Mutating a minibinder against a bacterial ADP ribosyltransferase domain

The site on this bacterial ADP ribosyltransferase domain-containing protein poses a mixed chemical problem. Aromatic and aliphatic side chains, on a loop and the adjoining helices, lie close to several acidic residues. A binder has to cover the nonpolar surface while leaving those carboxylates either in water or paired with a suitable partner.

Target sequence: MKPLLFYRLKELLTNTGADWDKLAPTINNAIDFAHEYINSEPVKKIDVFHYSLEYCLAHSGESLNEHFRNDRLYDEDIDIANMVSTHSCKKDLVLYRGICDYVYDLMIQNAKNLSDIDLFEKGYMQCSLVKGHELNYKTKLRIYVPKGSTVIYLGNVNDEQGYYEVDIQHGAKLKIISIDKNYINCKLLETA

Starting minibinder, 64 residues: RERNARDLFIRSALGLRRKYGPRITDEHRARLRAIKAEADRHDDDPAVVRRVREVFRDIKAELQ

Co-folded model of the target and the binder:
Amino acid sequence: MKPLLFYRLKELLTNTGADWDKLAPTINNAIDFAHEYINSEPVKKIDVFHYSLEYCLAHSGESLNEHFRNDRLYDEDIDIANMVSTHSCKKDLVLYRGICDYVYDLMIQNAKNLSDIDLFEKGYMQCSLVKGHELNYKTKLRIYVPKGSTVIYLGNVNDEQGYYEVDIQHGAKLKIISIDKNYINCKLLETA
Amino acid sequence: RERNARDLFIRSALGLRRKYGPRITDEHRARLRAIKAEADRHDDDPAVVRRVREVFRDIKAELQ
């Protein structure tokens, strides 16, 4: 990983952040955007036999991340990952994620001996489709997600409409392109 | 280790239905309903987490 000043100068010369923001929807058309380019509105159905995949991701995200980040997977974790793997975006996206210092440091540590990888998230990346609707942490990622990447739109299955949540499949490997005042601008290279 | 019995139940139930849905019997459903009720009442109890895992393991073995 290069020093901060390098990435700040690169952003000054390229204007990456503003260019990428053009790919994200506004709050007023985010749901229609998700339906057109990611997946239709999920139905949660809450009884013993009718949970949706999206409901499981929204409800169990912290547990899933603990398991994947520590390499302690149960069969149901693997089943969830396999179901997510059939989902992909139909165009290039830009997603926004606030992360705490612990998660950021862990992503750097996970990537330390990997060639051309700056950040490595072993769990799921829970992102917002709408700029500014991500959690308000000090560290924020702006993530360029190429068409065909494995992502899933969770809808309102957890009754948290303000998030416009899109999850990136576990094992996301990112390259830092530039850093502006508010965001680390990253490209998604692959997922597991 | 898993810390929430309700979260574990939800993920496990989805997986079980996807793989074995047509073969799940009414007897299996009764066991699943009972452990779901326990998981909803005591979602942070490690003993309940263990019992949820045991119920799903036993049903999977009967279906394999």

All structures and binding outcomes here are computed, and none has been tested by experiment.

In the starting model, the binder engages mainly through helix 1. Its Phe9, Ile10, Ala13 and Leu14 lie across a surface that includes target Val48, Tyr51, Leu53, Tyr55, Cys56 and Met83, while its Arg11 forms a salt bridge with target Asp77. Helix 2 meets target Val48 and Phe49, and helix 3 reaches target Tyr74 and Glu76. Each design is made from, and compared with, the best sequence so far, called the template.

Design 1. The mutation p.Arg1Glu reverses the charge of the binder's first residue, a loop arginine that only grazes target Glu66, His67, Arg72 and Tyr74. Against the target, the variant is predicted to perform on par with the template. Glutamate makes the same faint contacts, which suggests that this end of the chain is too loosely engaged for its charge to matter. The template is unchanged.

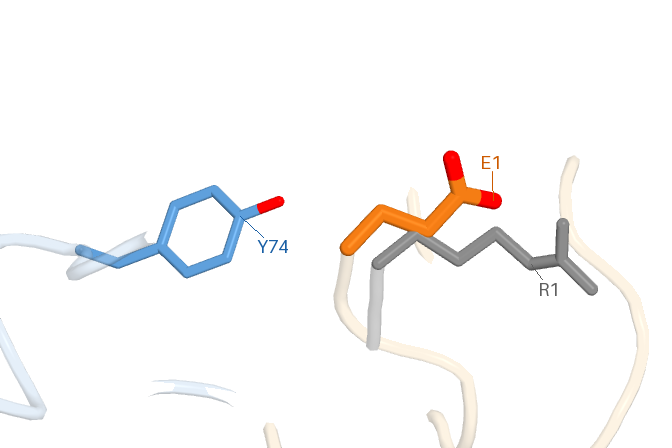
Close-up of p.Arg1Glu with target Tyr74, showing the old side chain in gray, the new one in orange and the target residue in blue. Only one of the repeated predictions is pictured each time, with dashes for its possible hydrogen bonds; only those that persist from model to model count as bonds in the text.

Design 2. In helix 2, p.Arg33Ala shortens an arginine that brushes target Val48 and Phe49. The mutation doesn't move predicted binding. Alanine stays marginally in reach of target Val48 and loses Phe49, so the long side chain probably contributes little here. The template keeps Arg33.

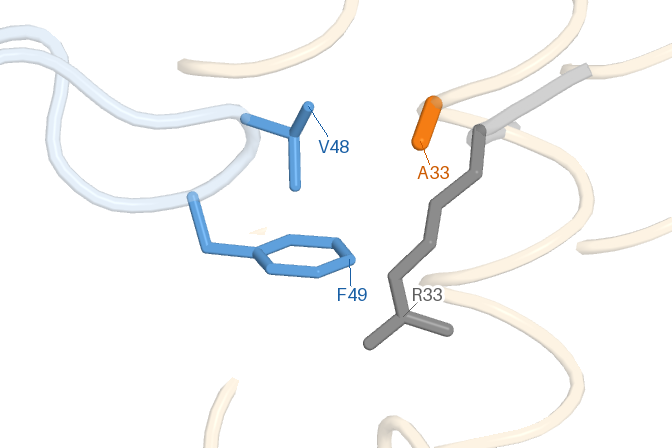
The mutation p.Arg33Ala, shown with target Val48 and Phe49.

Design 3. The mutation p.Leu14Phe enlarges a helix 1 residue that rests against target Leu53, Cys56 and Met83. Taken alone, the variant is expected to bind about as tightly as the template. The ring retains those partners and adds target Ser52 and Ile80, while binder Arg3 loses its salt bridge to target Glu66. The patch appears to accept a larger hydrophobic group without net benefit, and Leu14 stays.

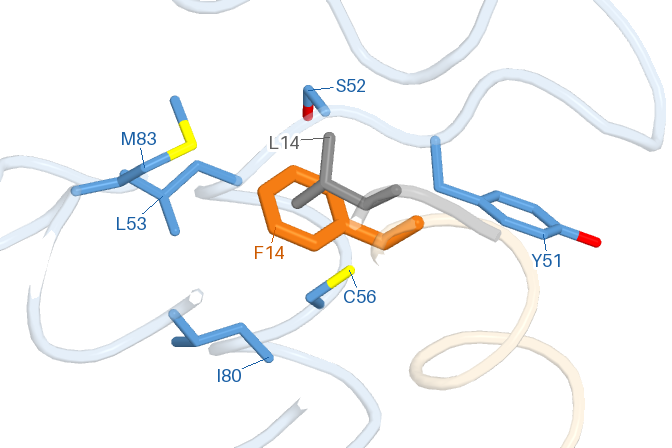
The mutation p.Leu14Phe among target Tyr51, Ser52, Leu53, Cys56, Ile80 and Met83.

Design 4. In helix 1, p.Ser12Tyr puts a large aromatic group in place of a serine that just reaches target Glu76. Against the target, the variant is predicted to perform worse than the template. The model gives no reliable placement, so the tyrosine's contacts cannot be read. A bulky, rigid ring may be hard to fit here, but that is conjecture. The template keeps Ser12.

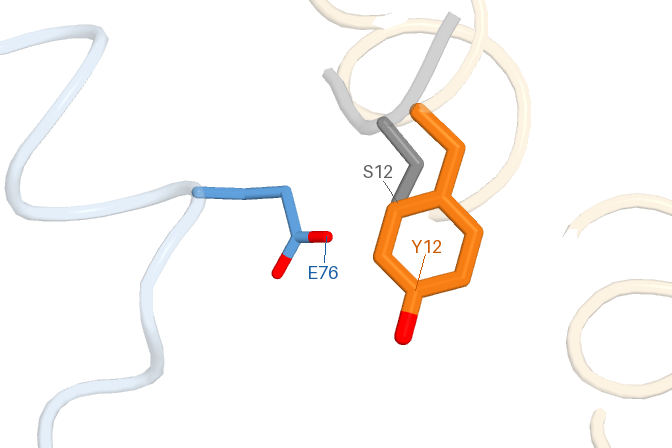
The mutation p.Ser12Tyr, shown with target Glu76.

Design 5. The mutation p.Arg18Val replaces a helix 1 arginine that lies against target Met83. It is worth a look, because it improves predicted binding. Valine meets the same methionine, so a change of partners does not explain the gain. A compact nonpolar group plausibly suits the methionine's hydrophobic side chain better than a flexible, charged one does. This design becomes the template.

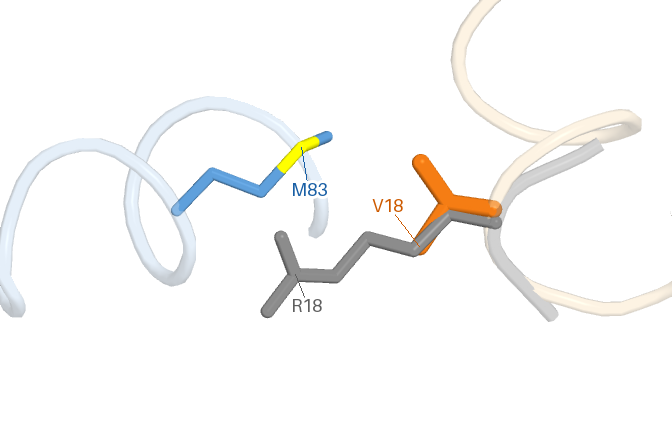
The mutation p.Arg18Val beside target Met83.

Design 6. In the binder's opening loop, p.Glu2Lys reverses the charge of a glutamate that, in the current template, only skims target Ser63. Taken alone, the variant is expected to bind less tightly than the template. Lysine makes a glancing contact with target Glu62. Elsewhere, binder Asp7 gains contact with target Ser60, and binder Arg11 gains a hydrogen bond to target Ser63. These changes do not account for the decline. The template keeps Glu2.

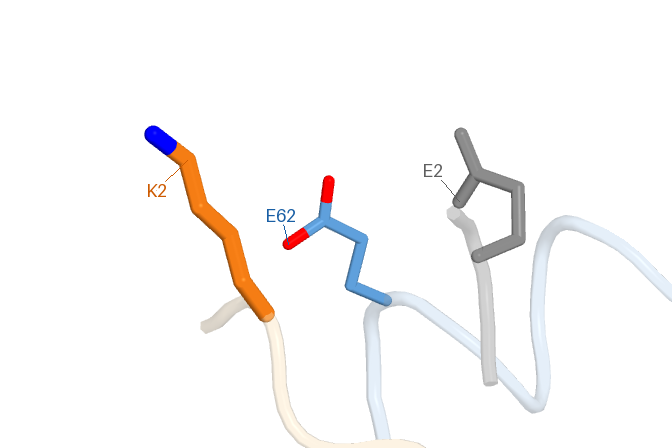
The mutation p.Glu2Lys with target Glu62, with the old binder laid onto the new pose.

Design 7. The mutation p.Arg17Lys preserves the charge of a helix 1 residue that hydrogen-bonds to the backbone of target Phe49 and Tyr51 and leans on target His50. Against the target, the variant performs worse than the template in the prediction. Lysine only grazes target Phe49 and His50, and the backbone bonds disappear, although binder Glu2 gains a hydrogen bond to target Ser63. The likely reason is geometric: arginine's flat guanidinium group can span neighboring carbonyls in a way that lysine's amine cannot easily copy. Arg17 stays.

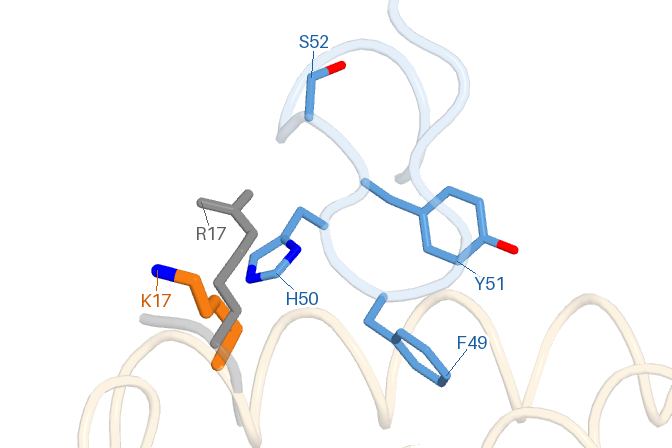
The mutation p.Arg17Lys alongside target Phe49, His50, Tyr51 and Ser52.

Design 8. In helix 1, p.Leu14Glu introduces a carboxylate where leucine sits against target Leu53, Cys56, Ile80 and Met83. The mutation deserves a look, because it severely impairs predicted binding. No trustworthy pose emerges from which to read new contacts. Stripping water from a charge against this nonpolar patch is probably costly, an explanation that also fits the tolerance for phenylalanine in design 3. The template keeps Leu14.

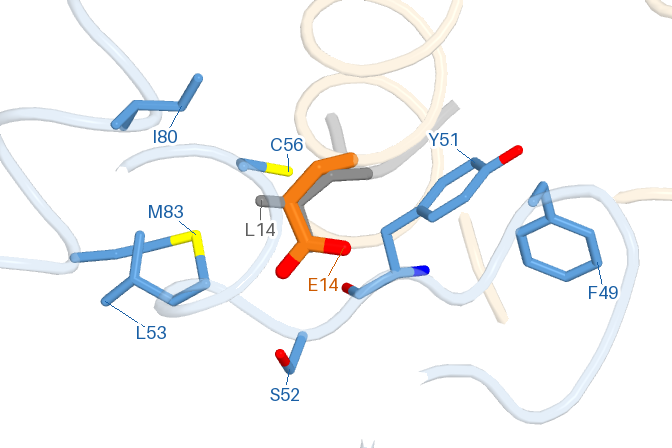
The mutation p.Leu14Glu with target residues including Leu53, Cys56, Ile80 and Met83.

Design 9. The mutation p.Arg3Lys exchanges basic residues in the opening loop, where the template's arginine has no consistent target contact. Taken alone, the variant may well bind as tightly as the template, according to the model. Lysine finds no lasting partner either. The salt bridge from binder Arg3 to target Glu66 in the starting model therefore looks intermittent and probably matters little. The template is unchanged.

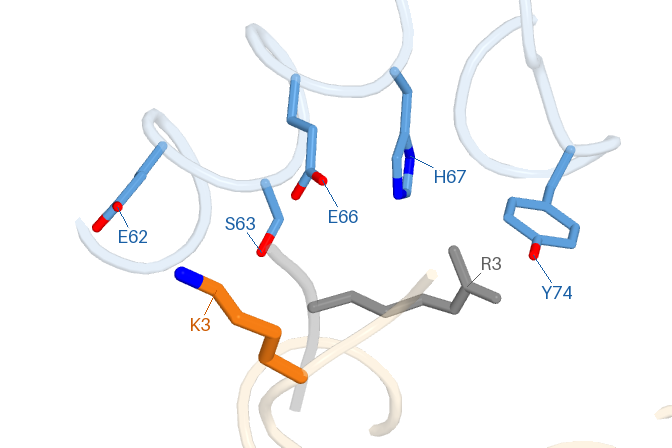
The mutation p.Arg3Lys with target Glu62, Ser63, Glu66, His67 and Tyr74.

Design 10. In helix 1, p.Ser12Leu gives an aliphatic side chain to the position where serine lightly touches target Glu76. Against the target, the variant is predicted to perform better than the template. Leucine settles against that glutamate and binder Arg11 gains contact with target Cys56, while binder Arg17 loses its hydrogen bond to the backbone of target Phe49. Leucine may cover the glutamate's methylene groups, reaching farther than serine while fitting more easily than tyrosine, and it also tends to favor a helix. This design, p.Ser12Leu + p.Arg18Val, becomes the template.

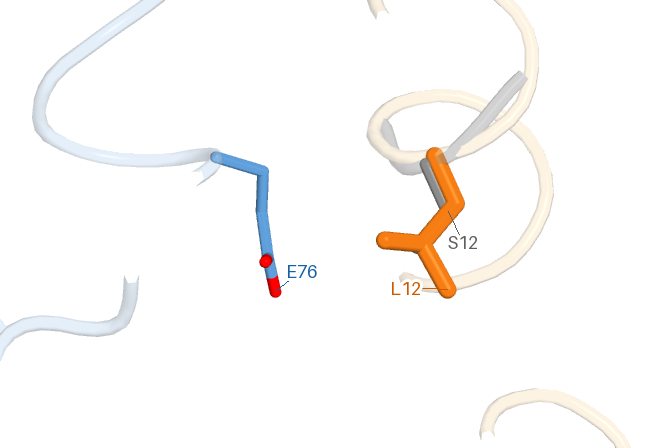
The mutation p.Ser12Leu, shown with target Glu76.

Design 11. The mutation p.Leu8Arg adds a positive charge to helix 1, where the template's leucine makes only marginal contact with target Glu76. It is worth a look, because it greatly weakens predicted binding. The arginine nevertheless forms a salt bridge with target Glu76 and lies against target Tyr74, while binder Arg11 trades contact with target Cys56 for contact with target Glu76. The contacts offer no clear cause for so large a loss. Possibly the new ion pair does not repay its desolvation, or it disturbs binder Arg11. Leu8 stays.

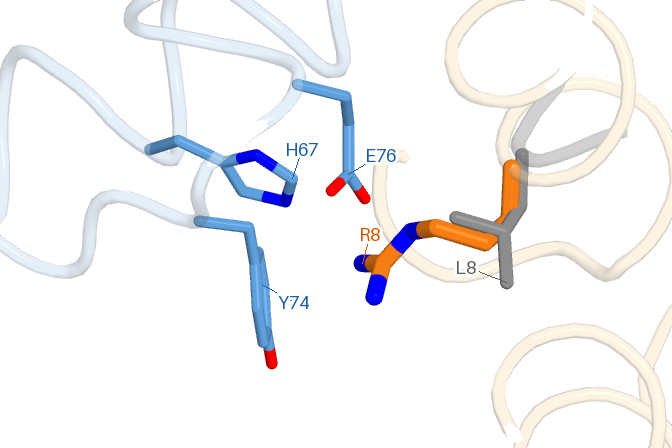
The mutation p.Leu8Arg with target His67, Tyr74 and Glu76.

Design 12. Within helix 1, p.Gly15Val adds a side chain where glycine makes no persistent contact with the target. Taken alone, the variant is expected to bind far more tightly than the template. Valine fits against target Glu76 and Asp79. Binder Phe9 gains contact with target Val48 and binder Arg17 recovers its bond to the backbone of target Phe49, while binder Asp7 loses a backbone hydrogen bond with target Ser60. Valine probably fills a gap at the interface, and removing glycine may also steady the helix. The mutation joins the template.

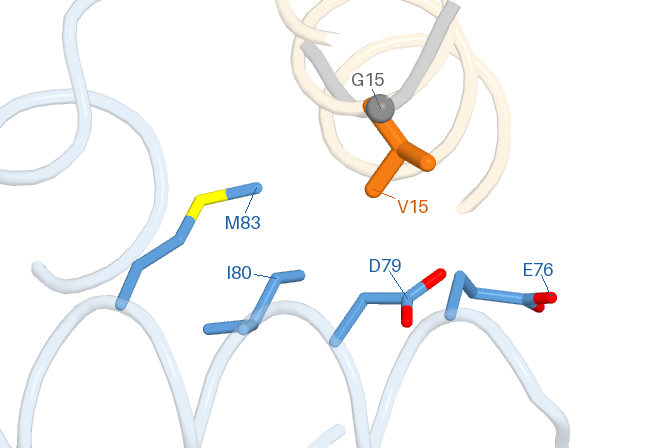
The mutation p.Gly15Val among target Glu76, Asp79, Ile80 and Met83.

Design 13. The mutation p.Arg1Glu returns on this template, whose terminal arginine brushes target Glu66 and Tyr74. Against the target, its modelled performance is on par with the template's. Glutamate just reaches target Tyr74, binder Glu2 gains a backbone hydrogen bond with that tyrosine, and binder Arg17 loses its bond to the backbone of target Phe49. As in design 1, the charge here seems unimportant. Arg1 stays.

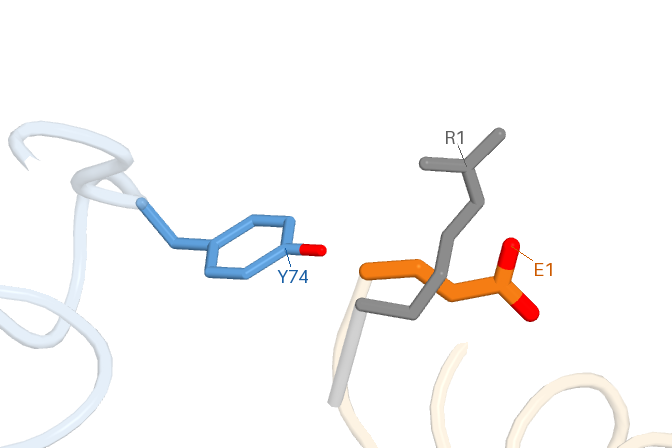
The mutation p.Arg1Glu, shown with target Tyr74.

Design 14. In helix 1, p.Val18Ile adds a carbon to the valine resting on target Met83. The mutation leaves predicted binding about where it is. Isoleucine meets the same methionine, which suggests that either branched nonpolar residue serves and the extra bulk adds little. The template keeps Val18.

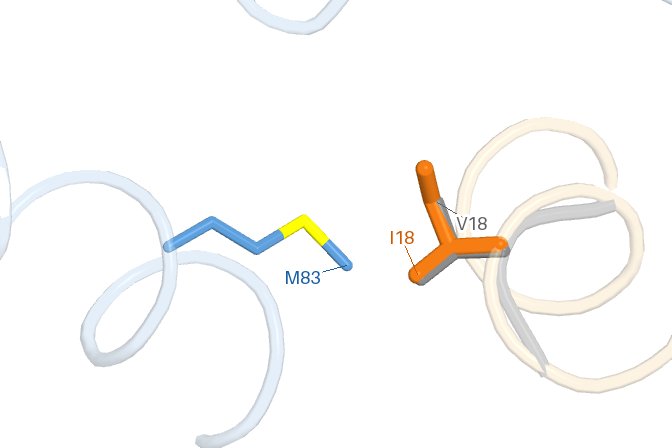
The mutation p.Val18Ile beside target Met83.

Design 15. The mutation p.Arg33Ala again shortens the helix 2 arginine, which now lies against target Phe49. Taken alone, the variant is predicted to bind about as tightly as the template. Alanine scarcely reaches the ring, so even this closer arginine contact appears dispensable. The template is unchanged.

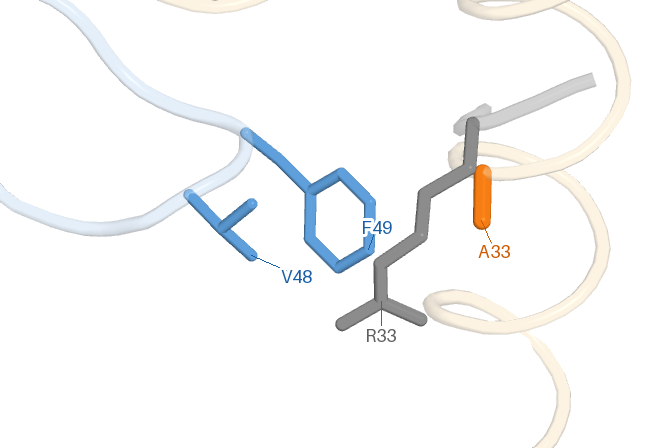
The mutation p.Arg33Ala with target Val48 and Phe49.

The best design overall is design 12, which carries p.Ser12Leu + p.Gly15Val + p.Arg18Val. It is predicted to bind far better than the starting minibinder, and its interface is modelled with confidence.

Final sequence: RERNARDLFIRLALVLRVKYGPRITDEHRARLRAIKAEADRHDDDPAVVRRVREVFRDIKAELQ

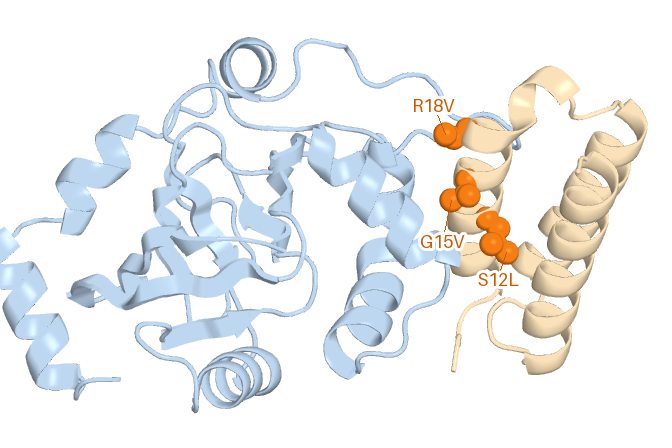
The whole final complex, with the target in pale blue, the binder in pale orange and the side chains that differ from the start as orange spheres.

The predictions favor a binder whose helix 1 presents a broad aliphatic face: leucine at position 12 against target Glu76, valine at 15 against target Glu76 and Asp79, and valine or isoleucine at 18 against target Met83. Replacing the glycine at 15 gives the largest computed gain. Binder position 14 calls for a hydrophobic residue, either leucine or phenylalanine, over target Leu53, Cys56 and Met83. At binder position 17, arginine is favored over lysine, probably for its hydrogen bonds to the backbone of the target loop.

Other parts of the final interface are never mutated, so their importance is inferred from the structure alone. Binder Phe9, Ile10 and Ala13 gather around target Tyr51, and binder Arg11, Lys19 and Arg53 form salt bridges with target Asp77, Asp79 and Glu76, respectively. Binder positions 1, 3 and 33 tolerate the substitutions tried.

On the binder, the predictions argue most strongly against glutamate at 14 and arginine at 8, and also against tyrosine at 12 and lysine at 2 or 17. Even beside the target's acidic residues, they favor well-fitted aliphatic side chains over the added salt bridge tried here.